The target was a 3-keto-disaccharide hydrolase domain-containing protein from Bacteroidota.

Target sequence: MLIAVLFADLAYSQPTSKDGSISLFDGKTLNGWRKAERDTAPDHAWIVQNGELSFDPAIGHGGDIVTTKTFKNFDLSVDFKVSEAGNSGIKYRLLPNTSLGCEFQLIDDSKHPDAKLGINGNRKTAALYDVFPPDPNKPYKPAGEWNTARIVVKGDNVEHWLNGVKVLQYTRGSEPFKQAIAQSKFKSTKGFAEAASSPILLQAHGDKITFRNIKIKEL

Starting minibinder sequence: MKTKEELVKEFEELQKENGINVYLPMPDDIEPREFLEELSEEDLQEMIDILREYVEYLKKEGAIKPGGKYNISLDDFPLENELKLRKILN

Co-folded model of the target and the binder:
Amino acid sequence: MLIAVLFADLAYSQPTSKDGSISLFDGKTLNGWRKAERDTAPDHAWIVQNGELSFDPAIGHGGDIVTTKTFKNFDLSVDFKVSEAGNSGIKYRLLPNTSLGCEFQLIDDSKHPDAKLGINGNRKTAALYDVFPPDPNKPYKPAGEWNTARIVVKGDNVEHWLNGVKVLQYTRGSEPFKQAIAQSKFKSTKGFAEAASSPILLQAHGDKITFRNIKIKEL
Amino acid sequence: MKTKEELVKEFEELQKENGINVYLPMPDDIEPREFLEELSEEDLQEMIDILREYVEYLKKEGAIKPGGKYNISLDDFPLENELKLRKILN
């Protein structure tokens, strides 16, 4: 007569913090990331060192990276450090099979030429790129210093936060949103910002950018 | 009647003259000039026209100055031109 022993399978679970957040970057590998628009590993110019994720164009060529998982409603937190005269971005609500979507801009506001363009500062750090500017009094620390970006998406309501301060709030599909899109580079983009879910994208712009503490909570 | 070599030089000189480095999404194992030489003459001419128009816009807006050095990526261009460039380079 065989004695059956009940084993509870120890499932491998992703690290989950007390608040329900999941780390998107383990500090050691690029597990959970892929090259944007490809089903391949990130280019070797994306480097993991000392708990930090960098795109370094001095190492080699490379394109954007995206999470392998998609997210609908979320609270995303990312520490970032922009190089002098540097440019990058965090994108969400990507159009399907593209790298085109809503962007939390990451840029050296004072030195990069693109930060001087657009309408009312809507190409500066923490803007919804080319659509809505952030609060001009945003607590932005200069290039070379760490800042924390936070993006909260709840249905049509979206917030951008910088260093613990909400600097932008918008409602997708509202009249102000439609008017801002009509004045933006996205004016002829059918379906812009309408995706129900998409990966999170980190932009390779040809400037060094460093990230750490990339955490997301699905809402 | 421009040769591919003449077009590649024109693209490089346009960048150099204006202190612009256009960051191209290209394979790791190829040099920038070799990558450009793999493009058709028609594609090179279109890239040159797009870059020249954009450089004139940056100058008009005071976003770049003589003697400056600037890194530009495809997503800095107007979207219509960004999409054309991405099609050419993919």

All structures and binding outcomes described here were computed, not measured.

Due to I30L+E82Y, the predicted interaction was undermined, and the starting design remained the current lead. Glu82, in the binder's fourth helix, had formed a salt bridge with target Lys185, whereas tyrosine lay against target Leu100. Binder loop residue 30 only grazed target His61 in either form, so the lost charge pair was the likelier cause.

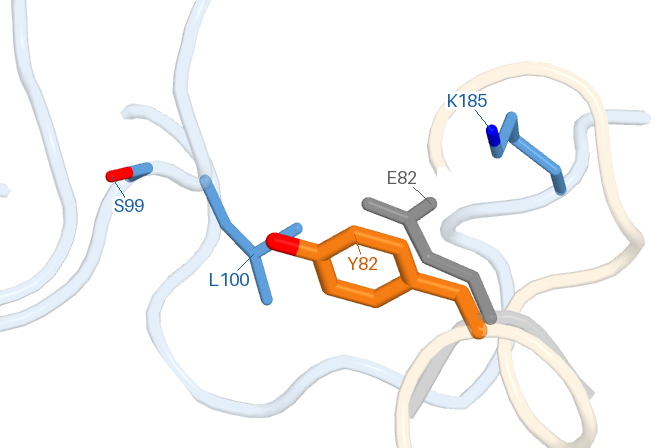
E82Y is shown with the old side chain gray, the new one orange, and target Ser99, Leu100 and Lys185 blue. In every panel, a dashed line is a polar contact in that particular model; the text counts only contacts that most of the models share.

For L79E+E82Q, predicted binding to the target was lower. Leu79, also in the binder's fourth helix, had rested against target Leu100, Lys185 and Phe186. Glutamate left the two hydrophobic partners and hydrogen-bonded to target Thr189, while binder Gln82 gave up the salt bridge. The new polar contacts apparently could not repay these losses.

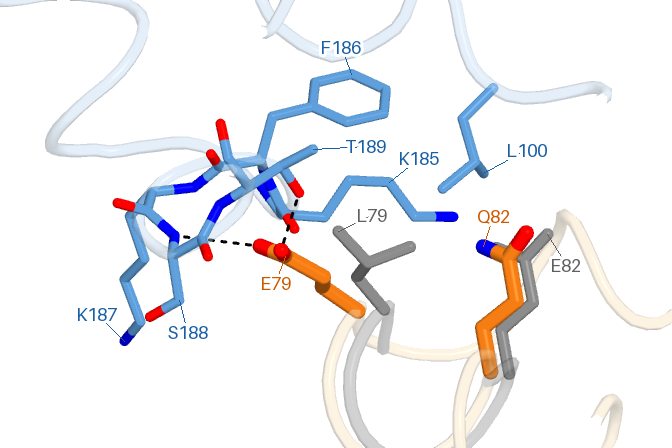
L79E+E82Q is shown near target Leu100, Lys185, Phe186 and Thr189.

Following F11L+N81D, the binder was predicted to bind more strongly, and this mutant became the current lead. Neither position, in its first and fourth helices respectively, touched the target consistently before or after, so the contacts did not explain the gain.

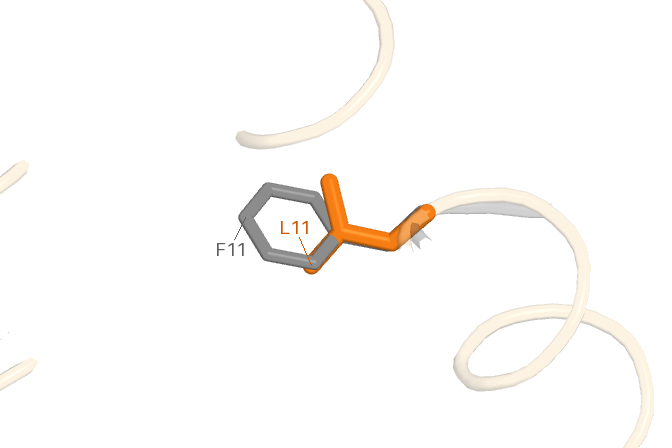
F11L is shown with no target residue near enough to draw.

With D75E, the modelled interaction was essentially undisturbed, and the change was not kept. Either acid in this binder loop formed a salt bridge with target Lys91 and hydrogen bonds with target Gln203 and Lys185. The site seemed to tolerate the extra length when the charge was preserved.

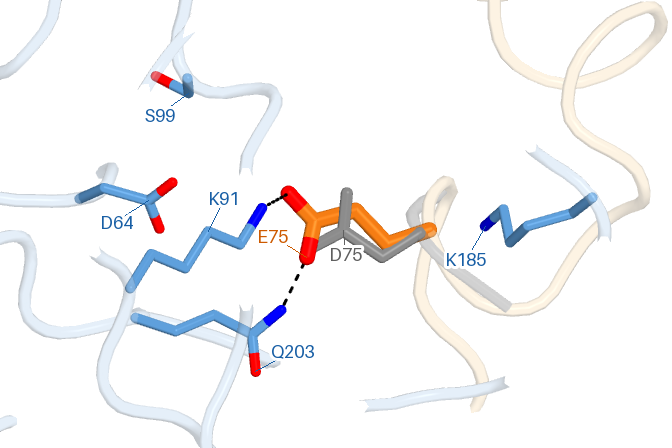
D75E is shown among target Asp64, Lys91, Lys185 and Gln203.

For L58F+Y70F, computed binding was much lower. In the binder's third helix, Phe58 pressed against target Pro113 and Leu117, where leucine had only brushed the latter. In its second strand, residue 70 lost a hydroxyl but kept target Pro113 and added Ala85. Crowding or the missing hydroxyl may have outweighed the added contacts, but the two changes were not separated.

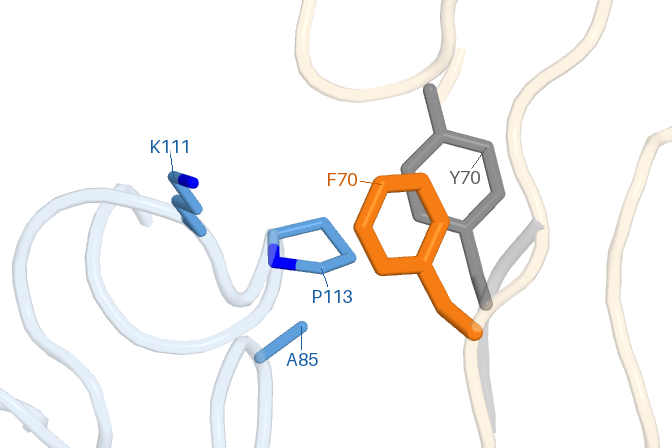
Y70F is shown beside target Ala85, Lys111 and Pro113.

Following Y23L+L79E, the binder was expected to bind far more weakly. Its loop residue Tyr23 had lain against target Phe55, Gly62, His205 and Gly206, hydrogen-bonding to the Gly62 backbone; leucine reached only the last two. Binder Glu79 again bonded to target Thr189. Both the lost ring and a charge placed near hydrophobic surface could have contributed.

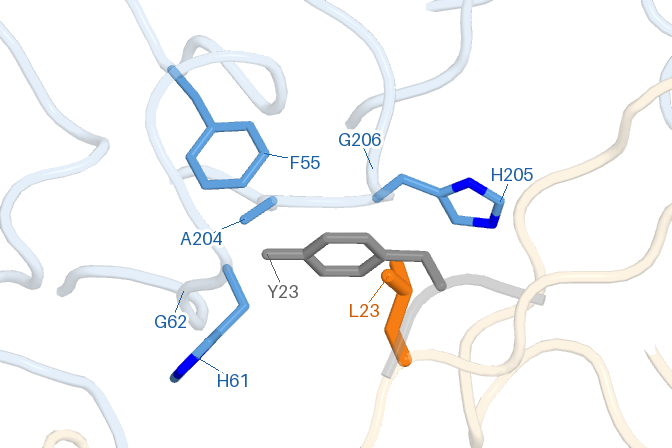
Y23L is shown with target Phe55, Gly62, His205 and Gly206.

Due to L79M, the predicted interaction was reinforced, and the mutant became the current lead. In the preceding lead, binder Leu79 had leaned only on target Lys185, whereas methionine also reached Phe186. A longer, flexible side chain probably fitted this patch better while keeping it nonpolar.

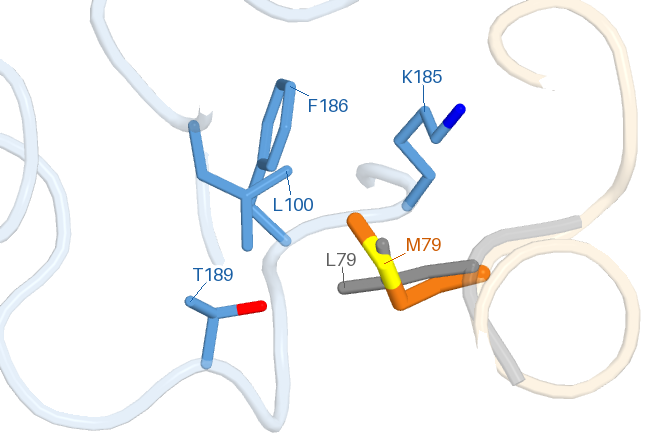
L79M is shown with target Leu100, Lys185, Phe186 and Thr189.

For M26F, predicted binding was about steady, and the current lead stood. Both side chains in this binder loop lay against target His61, suggesting that an aromatic ring offered little beyond what methionine already supplied.

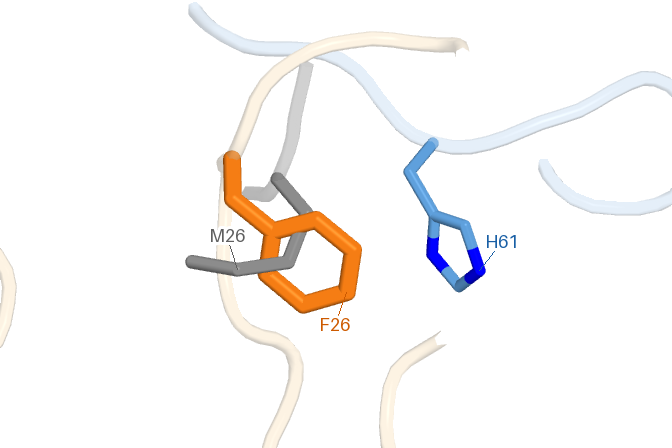
M26F is shown next to target His61.

Following D28H+L89V, the binder bound more strongly in the model, and both changes entered the current lead. Its loop residue Asp28 had hydrogen-bonded to target His44 but sat near the like charge of target Asp43. Histidine made no lasting contact, nor did either side chain at position 89 in the binder's fourth helix. Meanwhile, binder Glu31 and the Met26 backbone gained hydrogen bonds to target His61. Relief of repulsion may have let the loop resettle, although neither change was tested alone.

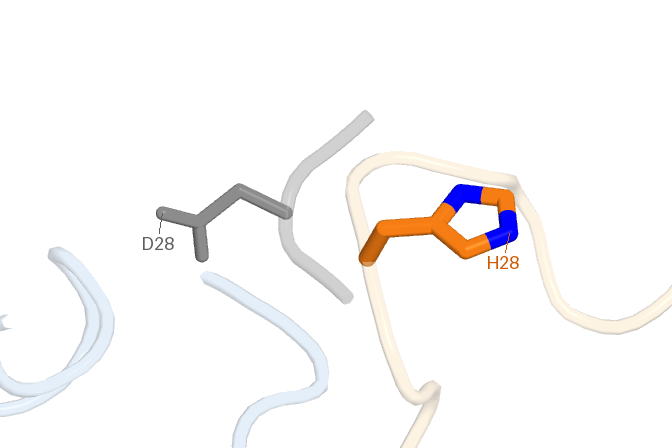
D28H is shown with the old binder laid onto the new pose and no target residue near enough to draw.

Due to A63I, the computed interaction was severely undermined. Binder Ala63, in a loop, had touched target Pro113, and isoleucine added target Lys116 and Leu117. Elsewhere, binder Tyr23 and Met26 lost their hydrogen bonds to target His61, as though the added bulk had shifted the binder in its seat.

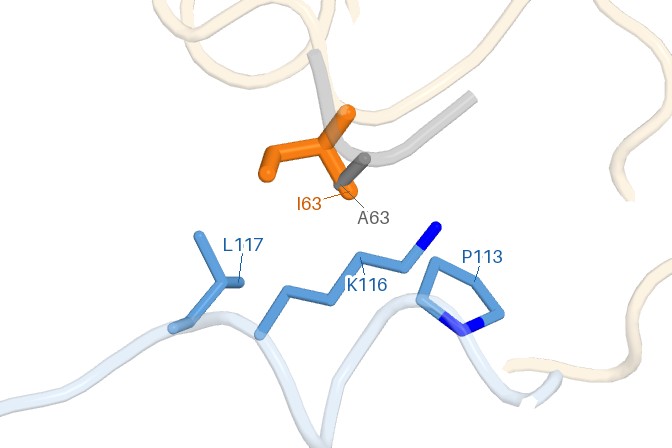
A63I is shown against target Pro113, Lys116 and Leu117.

For A63K+D75E, predicted binding was much lower. Binder Lys63 left target Pro113 for Lys116 and Leu117, and binder Glu31 lost its bond to target His61. Binder Glu75 retained the aspartate's bonds. Since D75E alone had been neutral in an earlier lead, the larger residue at 63 was the likelier cause.

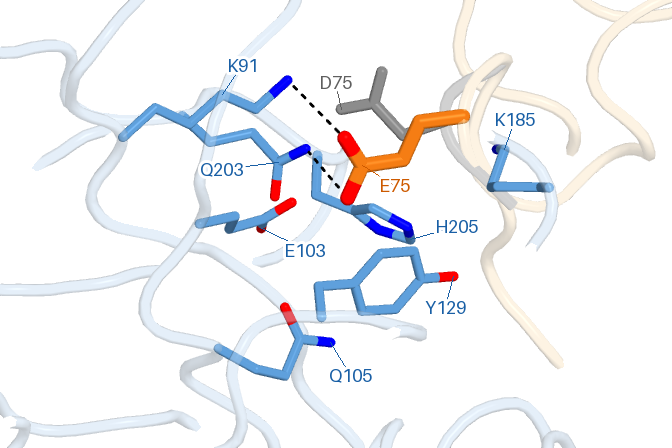
D75E is shown among target Lys91, Glu103, Lys185 and Gln203.

Following P32H+L58Y, the binder was predicted to bind far more weakly. Pro32, in its second helix, had rested on target His61. Histidine did not, and the bonds from binder Tyr23, Met26 and Glu31 to that residue also vanished. Binder Tyr58 gained contact with target Leu117. Losing proline's rigidity and adding bulk at 58 were both plausible causes.

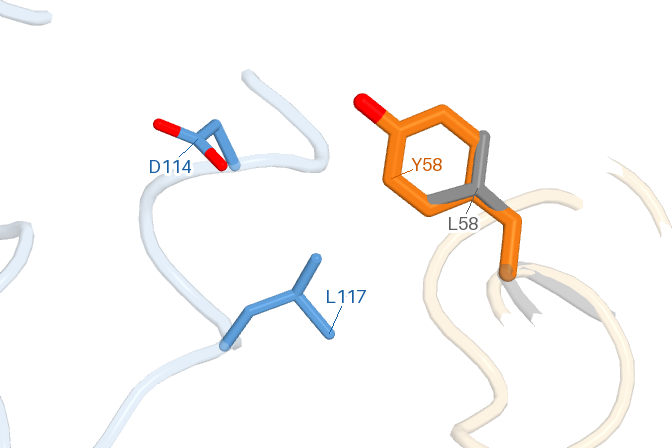
L58Y is shown near target Asp114 and Leu117.

Due to Y23N+E31D, the modelled interaction was undermined. Binder Asn23 kept target His205 and Gly206 but lost Phe55, His61 and Gly62, while binder Asp31 no longer bonded to target His61. Both replacements were polar, yet seemed too short to reach the old partners.

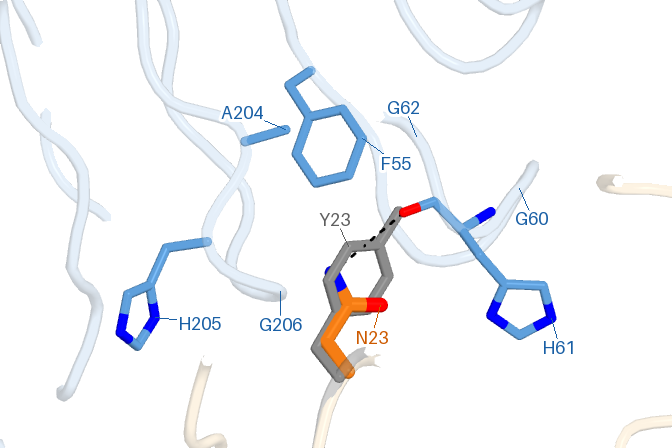
Y23N is shown with target Phe55, His61, Gly62, His205 and Gly206.

For I64V+E82Q, expected binding was lower. Binder loop residue 64 still touched target Pro113 as the smaller valine, but binder Gln82 scarcely reached target Lys185. Every mutant that broke this salt bridge had fared worse, which suggested that the charge mattered, though each carried a second change.

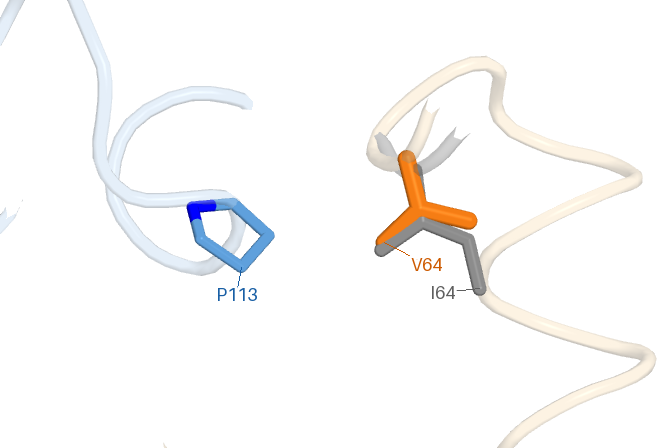
I64V is shown beside target Pro113.

Following Y23Q, the binder was computed to bind more weakly. Glutamine preserved the hydrogen bond to the target's His61 backbone but lost Phe55 and Gly62, and binder Met26 and Glu31 lost their bonds to His61. This single change isolated the value of tyrosine, which probably lay in combining a broad ring with a far-reaching hydroxyl.

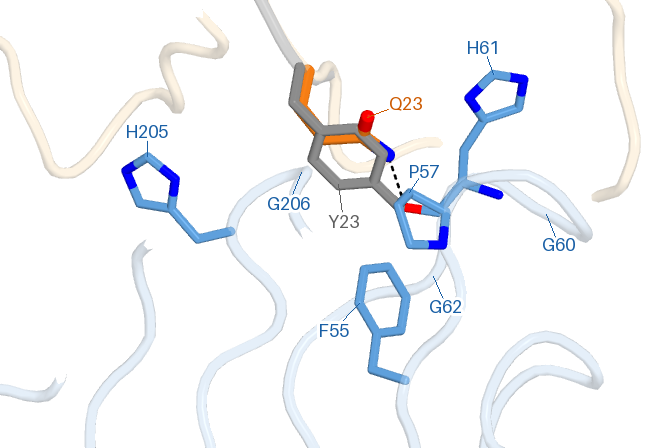
Y23Q is shown near target Phe55, His61, Gly62 and His205.

Due to Y23M+N71Q, the predicted interaction was greatly undermined. Binder Met23 retained only target His205 and Gly206, so hydrophobicity alone seemed a poor substitute for tyrosine. In the binder's second strand, Gln71 kept its backbone bond to target His112 but lost the asparagine's hydrogen bonds to target Gly206 and Asp207, perhaps because the longer amide overshot them.

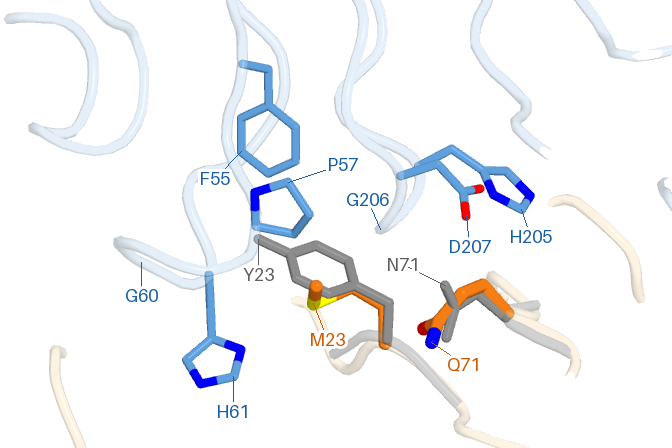
Y23M+N71Q is shown with target Phe55, His61, His205, Gly206 and Asp207.

For F77I, modelled binding was lower. This binder loop residue bonded to target Lys185 through its own backbone in both forms, so local contacts did not explain the decline. Hydrogen bonds to target His61 disappeared elsewhere, hinting that the ring helped to maintain the binder's shape.

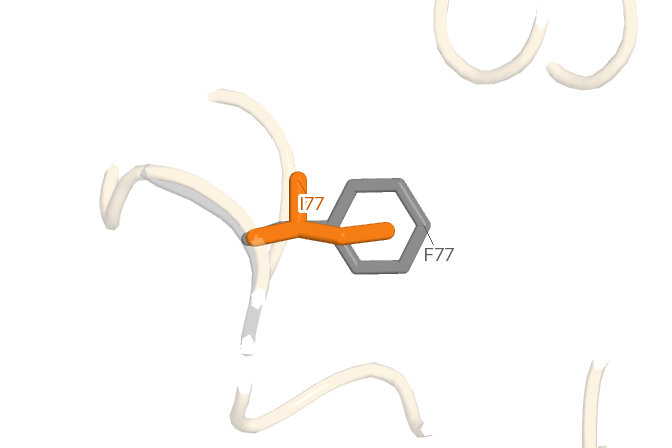
F77I is shown with no target residue close enough to draw.

Following E31M, the binder was predicted to bind much more weakly. Methionine did not replace the glutamate's hydrogen bond to target His61 and found no stable partner. Binder Met26 also lost its backbone bond to that histidine, and binder Tyr23 lost its hold on target Phe55 and Gly62. One polar contact thus appeared to support a wider network.

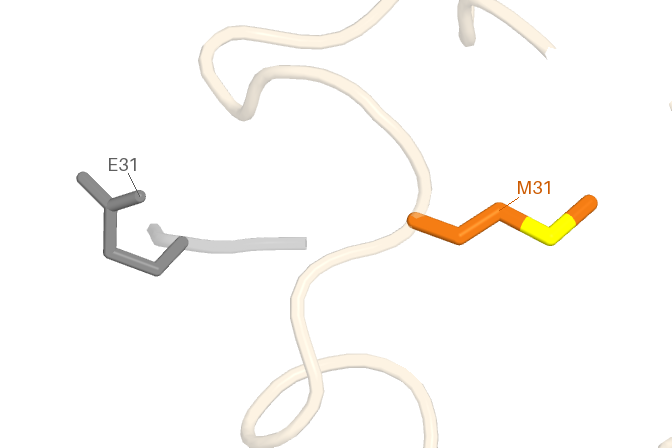
E31M is shown with the old binder laid onto the new pose and no target residue close enough to draw.

The best design carried F11L+D28H+L79M+N81D+L89V. It had a confidently modelled interface and was predicted to bind far better than the starting design.

Final sequence: MKTKEELVKELEELQKENGINVYLPMPHDIEPREFLEELSEEDLQEMIDILREYVEYLKKEGAIKPGGKYNISLDDFPMEDELKLRKIVN

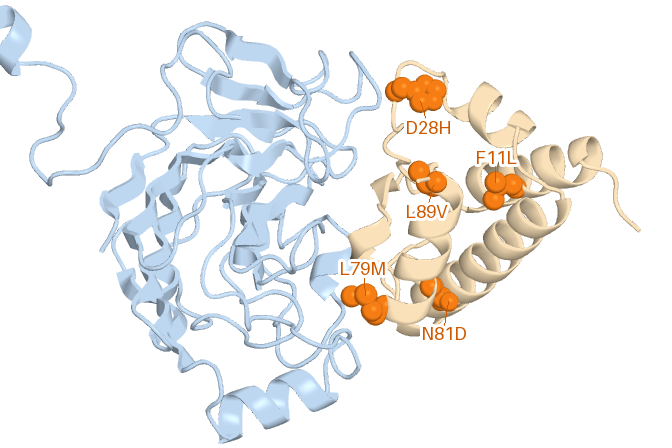
The final complex is shown with the target pale blue, the binder pale orange, and side chains that differ from the start as orange spheres.

The predictions favored a binder with tyrosine at 23, covering target Phe55 and bonding to the backbone of target His61 and Gly62. Binder Glu31 and Pro32, with methionine or phenylalanine at 26, completed the grip on that histidine. The preferred polar anchors were binder Asn71 against target Gly206 and Asp207, either acid at 75 against target Lys91, and Glu82 against target Lys185. Position 79 did best as a flexible, nonpolar methionine beside target Phe186, and position 63 as a small alanine against target Pro113. The predictions disfavored bulk at 63 and replacement of binder Tyr23, Glu31 or Phe77. On the less certain evidence of paired changes, they also disfavored aromatic rings at 58, an acid at 79, and an acid at 28 near target Asp43.